# Mutating an antibody Fv against a putative lipoprotein from Enterobacterales

Target sequence: MKTRFLLMPALFGVALLAGCTSDYVMATKDGQMILTDGKPEIDKTTGLIRYTDERGNERQINGNDVSQIIER

Starting antibody Fv: VH: QVQLVQSGAEVKKPGSSVKVSCKASGGSSRYQDASWVRQAPGQGLEYLGWIFIEIDQTKYNEKFKGRVTITADKSTSTAYMELSSLRSEDTAVYYCARDELYNFIFNGFAYWGQGTMVTVSS VL: DVVMTQSPLSLPVTLGQPASISCRSSQSLLHSNGITYLYWFQQRPGQSPRRLIYKVSNRSSGVPDRFSGSGSGTDFTLKISRVEAEDVGVYYCMQSVQEPLTFGQGTKLEIK

A model of the two together, with the target as the first chain:
Amino acid sequence: MKTRFLLMPALFGVALLAGCTSDYVMATKDGQMILTDGKPEIDKTTGLIRYTDERGNERQINGNDVSQIIER
Amino acid sequence: QVQLVQSGAEVKKPGSSVKVSCKASGGSSRYQDASWVRQAPGQGLEYLGWIFIEIDQTKYNEKFKGRVTITADKSTSTAYMELSSLRSEDTAVYYCARDELYNFIFNGFAYWGQGTMVTVSS
Amino acid sequence: DVVMTQSPLSLPVTLGQPASISCRSSQSLLHSNGITYLYWFQQRPGQSPRRLIYKVSNRSSGVPDRFSGSGSGTDFTLKISRVEAEDVGVYYCMQSVQEPLTFGQGTKLEIK
């Protein structure tokens, strides 16, 4: 079996798995959709939600402004 | 209208594990959280940890870290608490509790399950 | 851990008389966001705990207005203006300003 041919199937399989990473959509109460890079984190005490936006910036949103969090 | 129903009483030997379930009914499944609190006979309340179910985010009381595992199944609105390496001092009623099911703001254990007695007997 | 200390631990009261329960924390429960994270729970004999008061002074739905909470910083009070027979039970304060969440030892309210 040739090494280059074997690597092509494995690389393709890895790419498919990478496409299933845990990113989220946060729907706001005023109707906006916020896409996250990775899992948001909720401060239980305050209800503040920390997240990484699509551009890689760290953001915070008040959980009271969020109606739903959905894994995508 | 929200009801929290826990699994039945258990008798366990030292060194074993117990897993208690807590199923929510009659409310929204959105923004669900679950906390676990125990009460030894004739004693006060002791917090074990919590989970925010939608994103599987957990926090544990450091006293129990390494022995307690809190999990959930969003599709059945059920939270679980597993306590391993049981000792006689783990004999207690174990409660699940949840905050308001409609927001992310913690307002302190608004809903409580009926409790699950776990007896650890040597 | 934030230590929560209640007094008295046992509180016999005559029906119709007021009752007052103190809770003291080992550090301030005032968060930098201006909110104080102090709660009161009631546990009637043989029942699960029930939230009475959240964030110092907010009564939970269905809690009679004879229950009131007050305080700030490290000192908090639960008051019952006129004790009724159904008020028998154990009362717990709790803080959520810092993990782990911690409770007071409980105050057992009994009718004389």

The site on the lipoprotein centred on the stretch from K39 to T46, with contributions from Y24 and the segment from G63 to I69. Heavy-chain loops CDR-H2 and CDR-H3 gathered around target I42, a hydrophobic strand residue. The light chain met the loop bearing target T45 and T46, and both chains touched the neighbouring K44.

All structures and outcomes described here were predicted by computation, and none was measured. Residues are numbered sequentially along each chain, not by an antibody numbering scheme.

## Heavy-chain Y102N

The Y102N mutant had about the same predicted affinity as the starting design, which remained the running best. Neither tyrosine nor asparagine at this CDR-H3 position made steady contact with the target. A hydrogen bond appeared between heavy-chain S35 and target K44, without evident benefit.

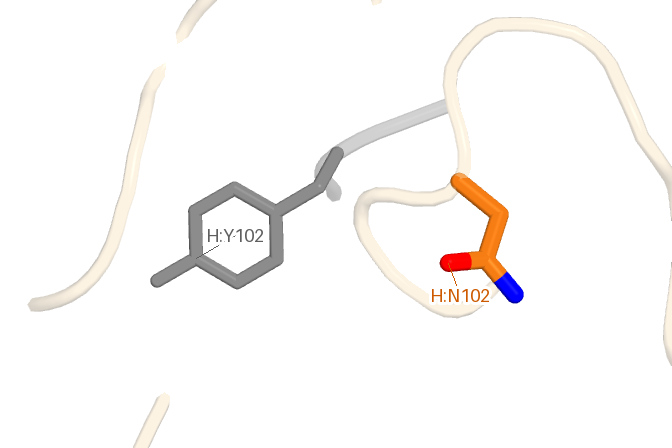
Heavy-chain Y102N, with the old binder overlaid on the new pose, the old side chain gray and the new orange; target residues, blue in other close-ups, are too distant to appear. These views use one predicted model apiece and draw its polar contacts as dashes; a bond that most other predictions lack is treated as absent in the text.

## Heavy-chain F104L

With F104L, the antibody was predicted to bind about as strongly as before, and the mutation was not kept. This CDR-H3 phenylalanine had rested against target I42, I49, G63, V66 and I69, whereas the smaller leucine reached only I49 and G63. New contacts may have compensated: heavy-chain Y31 met target I69, and heavy-chain N103 hydrogen-bonded to target K29 and N64.

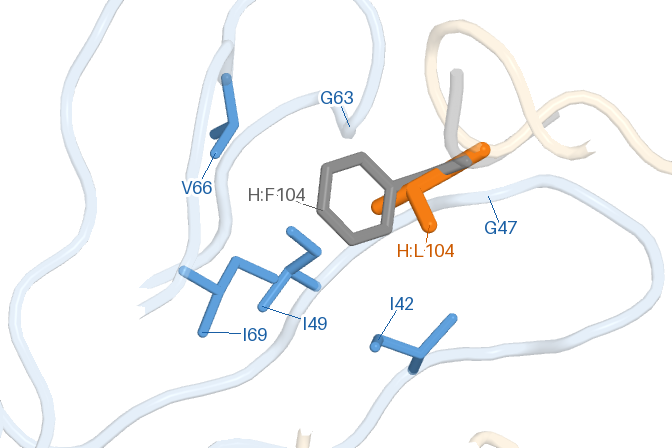
Heavy-chain F104L among target I42, I49, G63, V66 and I69.

## Heavy-chain Y31I

Once Y31I was made, the modelled interaction was essentially preserved, and the starting design stayed in place. The CDR-H1 tyrosine had only grazed target V66 and S67, so there was probably little to lose when isoleucine found no steady partner.

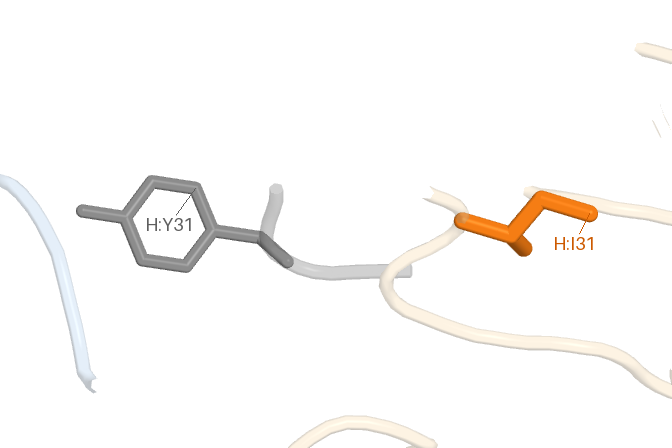
Heavy-chain Y31I, with the old binder overlaid on the new pose and no target residue near enough to draw.

## Light-chain L101D

The L101D mutant showed improved predicted binding and became the running best. Leucine in CDR-L3 had lain against target K44 but could offer nothing to its positive charge. Aspartate formed a salt bridge with that lysine, and light-chain E99 did too. This charge pairing probably explained the gain, which came although heavy-chain I55 lost contact with target I42.

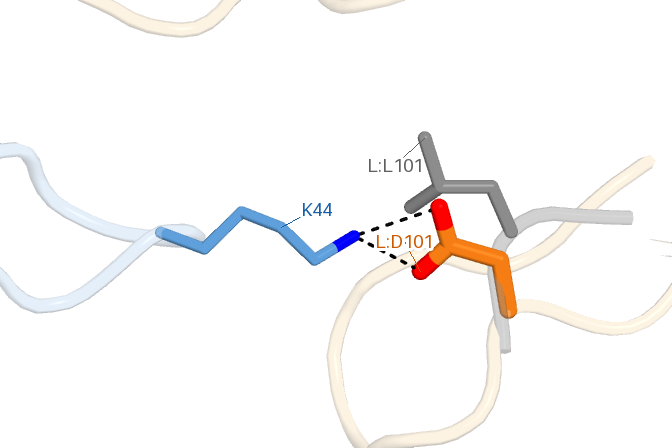
Light-chain L101D beside target K44.

## Heavy-chain I55D/K59N

The predicted effect of I55D/K59N on affinity was severely detrimental, and the pair was discarded. In CDR-H2, I55 had packed against target Y24, K39 and I69, with a backbone hydrogen bond to K39, while heavy-chain K59 had no steady partner. The mutant could not be placed reliably on the target, so its contacts were unknown. A charge may have been costly beside target Y24 and I69, but neither mutation was tested alone.

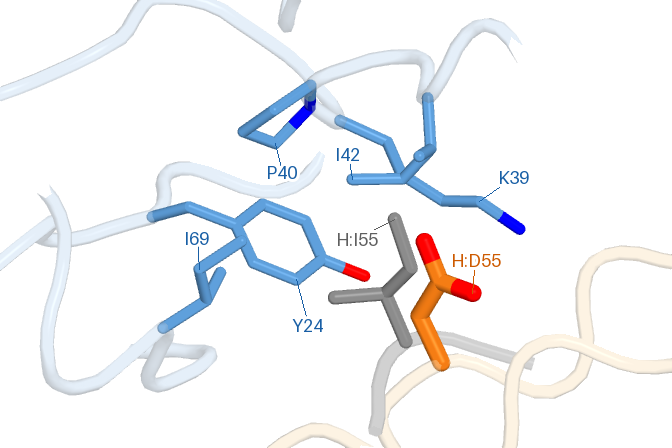
Heavy-chain I55D with target Y24, K39, P40, I42 and I69.

## Light-chain H31Y

H31Y brought a loss of predicted affinity and was dropped. Both histidine and tyrosine at this CDR-L1 position sat against target T46, so the contacts did not explain the loss. The larger ring may have fitted less comfortably beside the target loop.

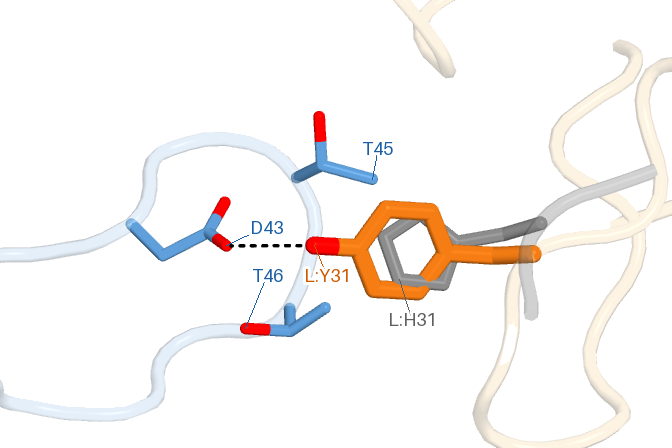
Light-chain H31Y near target D43, T45 and T46.

## Light-chain V97T

With V97T, the antibody was expected to bind about as strongly as the running best, which stayed unchanged. Valine in CDR-L3 had only brushed target T45, and the similarly sized threonine made no lasting contact, suggesting a peripheral position. Elsewhere, heavy-chain I55 exchanged target I69 for I42.

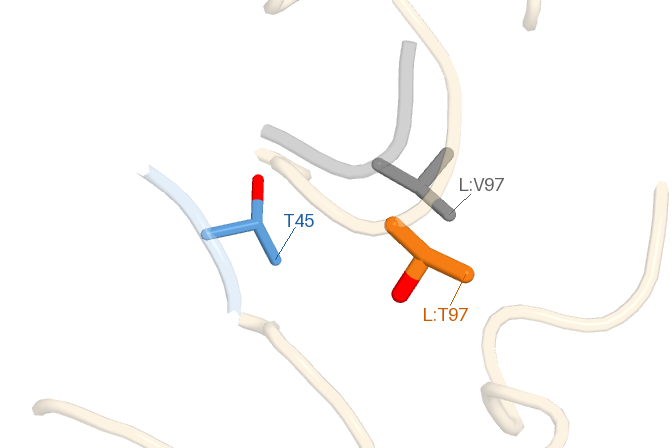
Light-chain V97T beside target T45.

## Heavy-chain K59P/light-chain Y37N

Once K59P/Y37N was introduced, the modelled interaction weakened, and neither mutation was kept. Heavy-chain position 59 had no steady contact before or after. Light-chain Y37 had packed against target T45, but the shorter asparagine only skimmed K44 and T45.

Heavy-chain Y31 also lost its contacts with target S67 and Q68, while light-chain V97 gained a backbone hydrogen bond to target T45. Either the missing ring or proline's constraint on the backbone could have caused the decline.

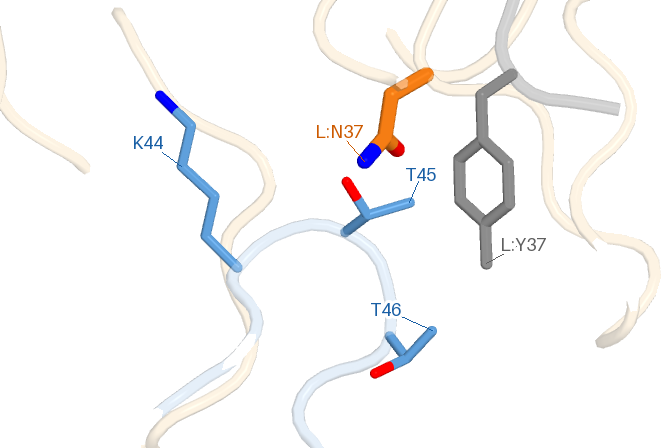
Light-chain Y37N with target K44, T45 and T46.

## Heavy-chain F104N

The F104N mutant showed stronger predicted binding, and the mutation joined light-chain L101D in the running best. Phenylalanine had covered target I42, G63, V66 and I69, yet asparagine made only glancing contact with N64. The contacts therefore did not account for the improvement. A small polar residue may have let CDR-H3 settle more favorably than a hydrophobic one, although the earlier leucine was tested in a different background.

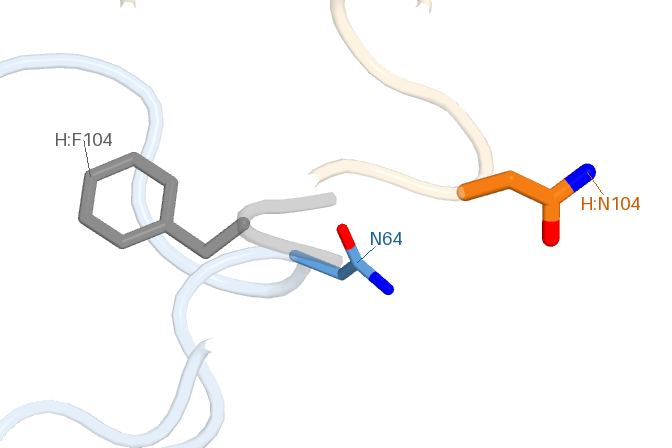
Heavy-chain F104N near target N64, with the old binder overlaid on the new pose.

## Heavy-chain Y102N in the new background

Y102N again had no appreciable effect on computed affinity and was left out. This time the tyrosine had a backbone hydrogen bond to target K29, while asparagine made no steady contact. That bond apparently contributed little.

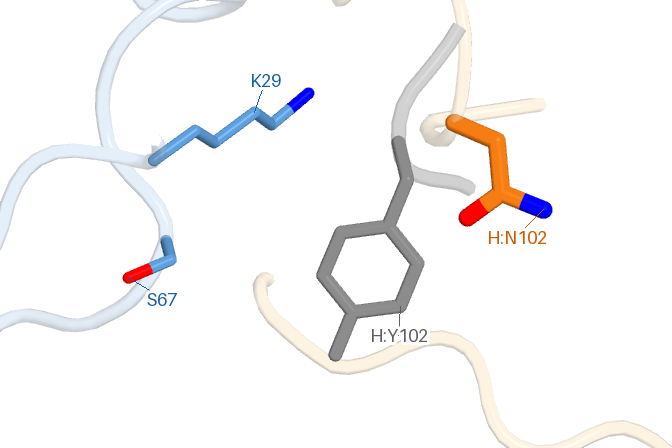
Heavy-chain Y102N with target K29 and S67.

## Light-chain Y37H

Y37H lowered predicted affinity and was rejected. Histidine preserved the packing against target T45, which light-chain H31 now also touched. However, heavy-chain Y47, W50 and F106 lost their contacts with target K44, I42 and G47, respectively. Tyrosine may thus have helped position the target across both chains, a reading consistent with the earlier mutant containing Y37N.

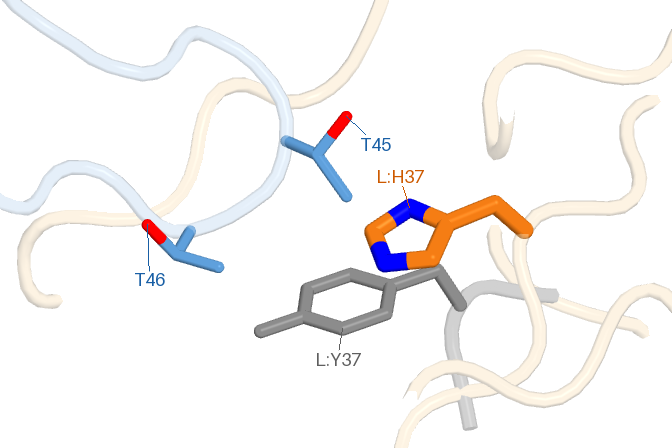
Light-chain Y37H beside target T45 and T46.

## Heavy-chain Q57V/light-chain Y37H

With Q57V/Y37H, the antibody was predicted to bind far less strongly, and the pair was set aside. Heavy-chain Q57 had lain against target E41 and I42 and hydrogen-bonded to the I42 backbone. Valine touched target K39 and I42, but its side chain could not make that bond. Light-chain H37 still met target T45.

Heavy-chain I55 and F106 lost packing against target K39 and I42, respectively, while heavy-chain D56 and N104 gained contacts with K39 and G63. Because Y37H alone had cost less, Q57V probably added to the damage, plausibly through the missing hydrogen bond.

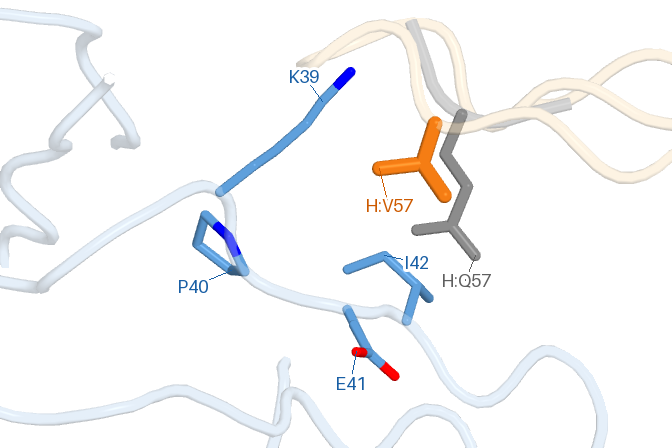
Heavy-chain Q57V with target K39, P40, E41 and I42.

## Heavy-chain W50Q

Once W50Q was made, the modelled interaction was badly undermined, so tryptophan stayed. Its broad ring had spanned target I42 and K44, whereas glutamine reached only K44. Light-chain E99 lost its salt bridge to that lysine, and heavy-chain F106 lost target I42. New packing of heavy-chain F52 against K44 and I55 against I42 did not make up the difference. The ring probably both covered hydrophobic surface and steadied the lysine near its acidic partners.

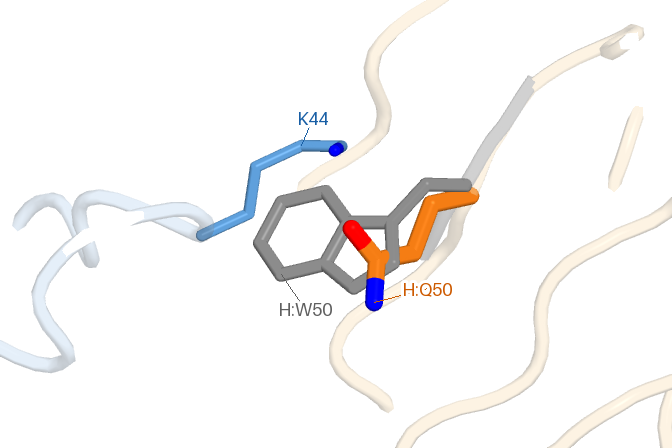
Heavy-chain W50Q beside target K44, with the old binder overlaid on the new pose.

## Heavy-chain Y102F/light-chain S96G

The Y102F/S96G mutant showed essentially unchanged predicted binding and was not carried forward. Heavy-chain position 102 kept its hydrogen bond to target K29, as did light-chain position 96 to target T45. Both were backbone bonds, which likely explained why the side-chain hydroxyls were dispensable.

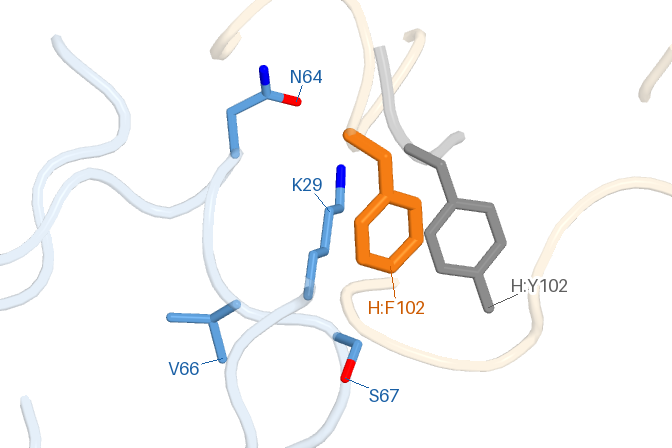
Heavy-chain Y102F with target K29, N64, V66 and S67.

## Heavy-chain I55L/F106M

The predicted effect of I55L/F106M on affinity was beneficial, and this mutant became the running best. Leucine retained isoleucine's packing against target Y24, K39 and P40 and the backbone hydrogen bond to K39, while also reaching I69. In CDR-H3, phenylalanine had touched target I42, T46 and G47, but methionine kept only T46. Leucine's different branching or methionine's flexibility might have improved the fit, but their contributions could not be separated.

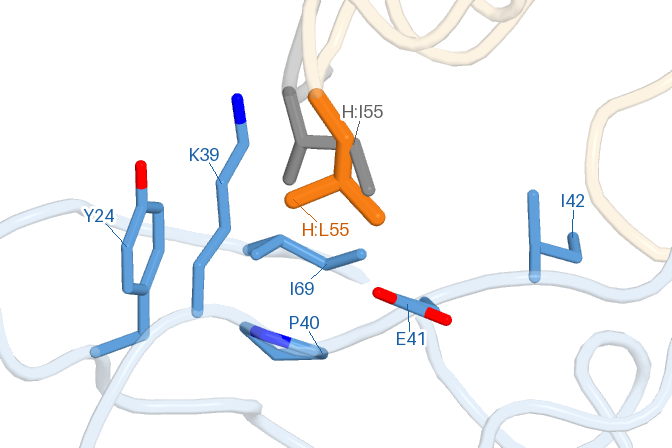
Heavy-chain I55L among target Y24, K39, P40, I42 and I69.

## The final design and what the target favored

The best design overall combined light-chain L101D with heavy-chain I55L/F104N/F106M. It was predicted to bind far better than the starting antibody, although confidence in its modelled interface was moderate.

Final antibody Fv: VH: QVQLVQSGAEVKKPGSSVKVSCKASGGSSRYQDASWVRQAPGQGLEYLGWIFIELDQTKYNEKFKGRVTITADKSTSTAYMELSSLRSEDTAVYYCARDELYNNIMNGFAYWGQGTMVTVSS VL: DVVMTQSPLSLPVTLGQPASISCRSSQSLLHSNGITYLYWFQQRPGQSPRRLIYKVSNRSSGVPDRFSGSGSGTDFTLKISRVEAEDVGVYYCMQSVQEPDTFGQGTKLEIK

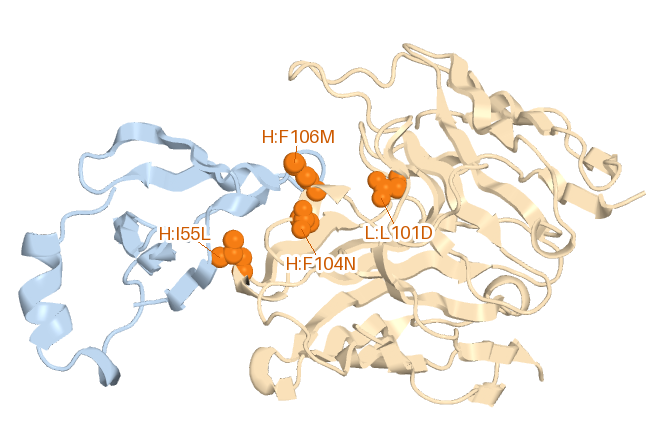
The final complex, with the target pale blue, the antibody pale orange and the side chains that differ from the start as orange spheres.

The predictions favored surrounding target K44 with acidic side chains at light-chain positions 99 and 101 and a broad aromatic ring at heavy-chain position 50. Nearby, they favored an aliphatic residue at heavy-chain 55 against target Y24, P40 and I69, and glutamine at heavy-chain 57 to bond with the target I42 backbone. Target T45 and T46 were best served by light-chain Y37 and H31.

In CDR-H3, the predictions preferred a small polar asparagine at position 104 and accommodated methionine at 106 alongside heavy-chain L55, so more hydrophobic contact was not always better. The substitutions tried at heavy-chain 31 and 102 and light-chain 96 and 97 mattered little. The predictions argued against replacing heavy-chain W50 or light-chain Y37 with smaller polar residues, and against enlarging light-chain H31. With less certainty, since the evidence came from paired mutations, they also disfavored a negative charge at heavy-chain 55 and the loss of the hydrogen-bonding side chain at heavy-chain 57.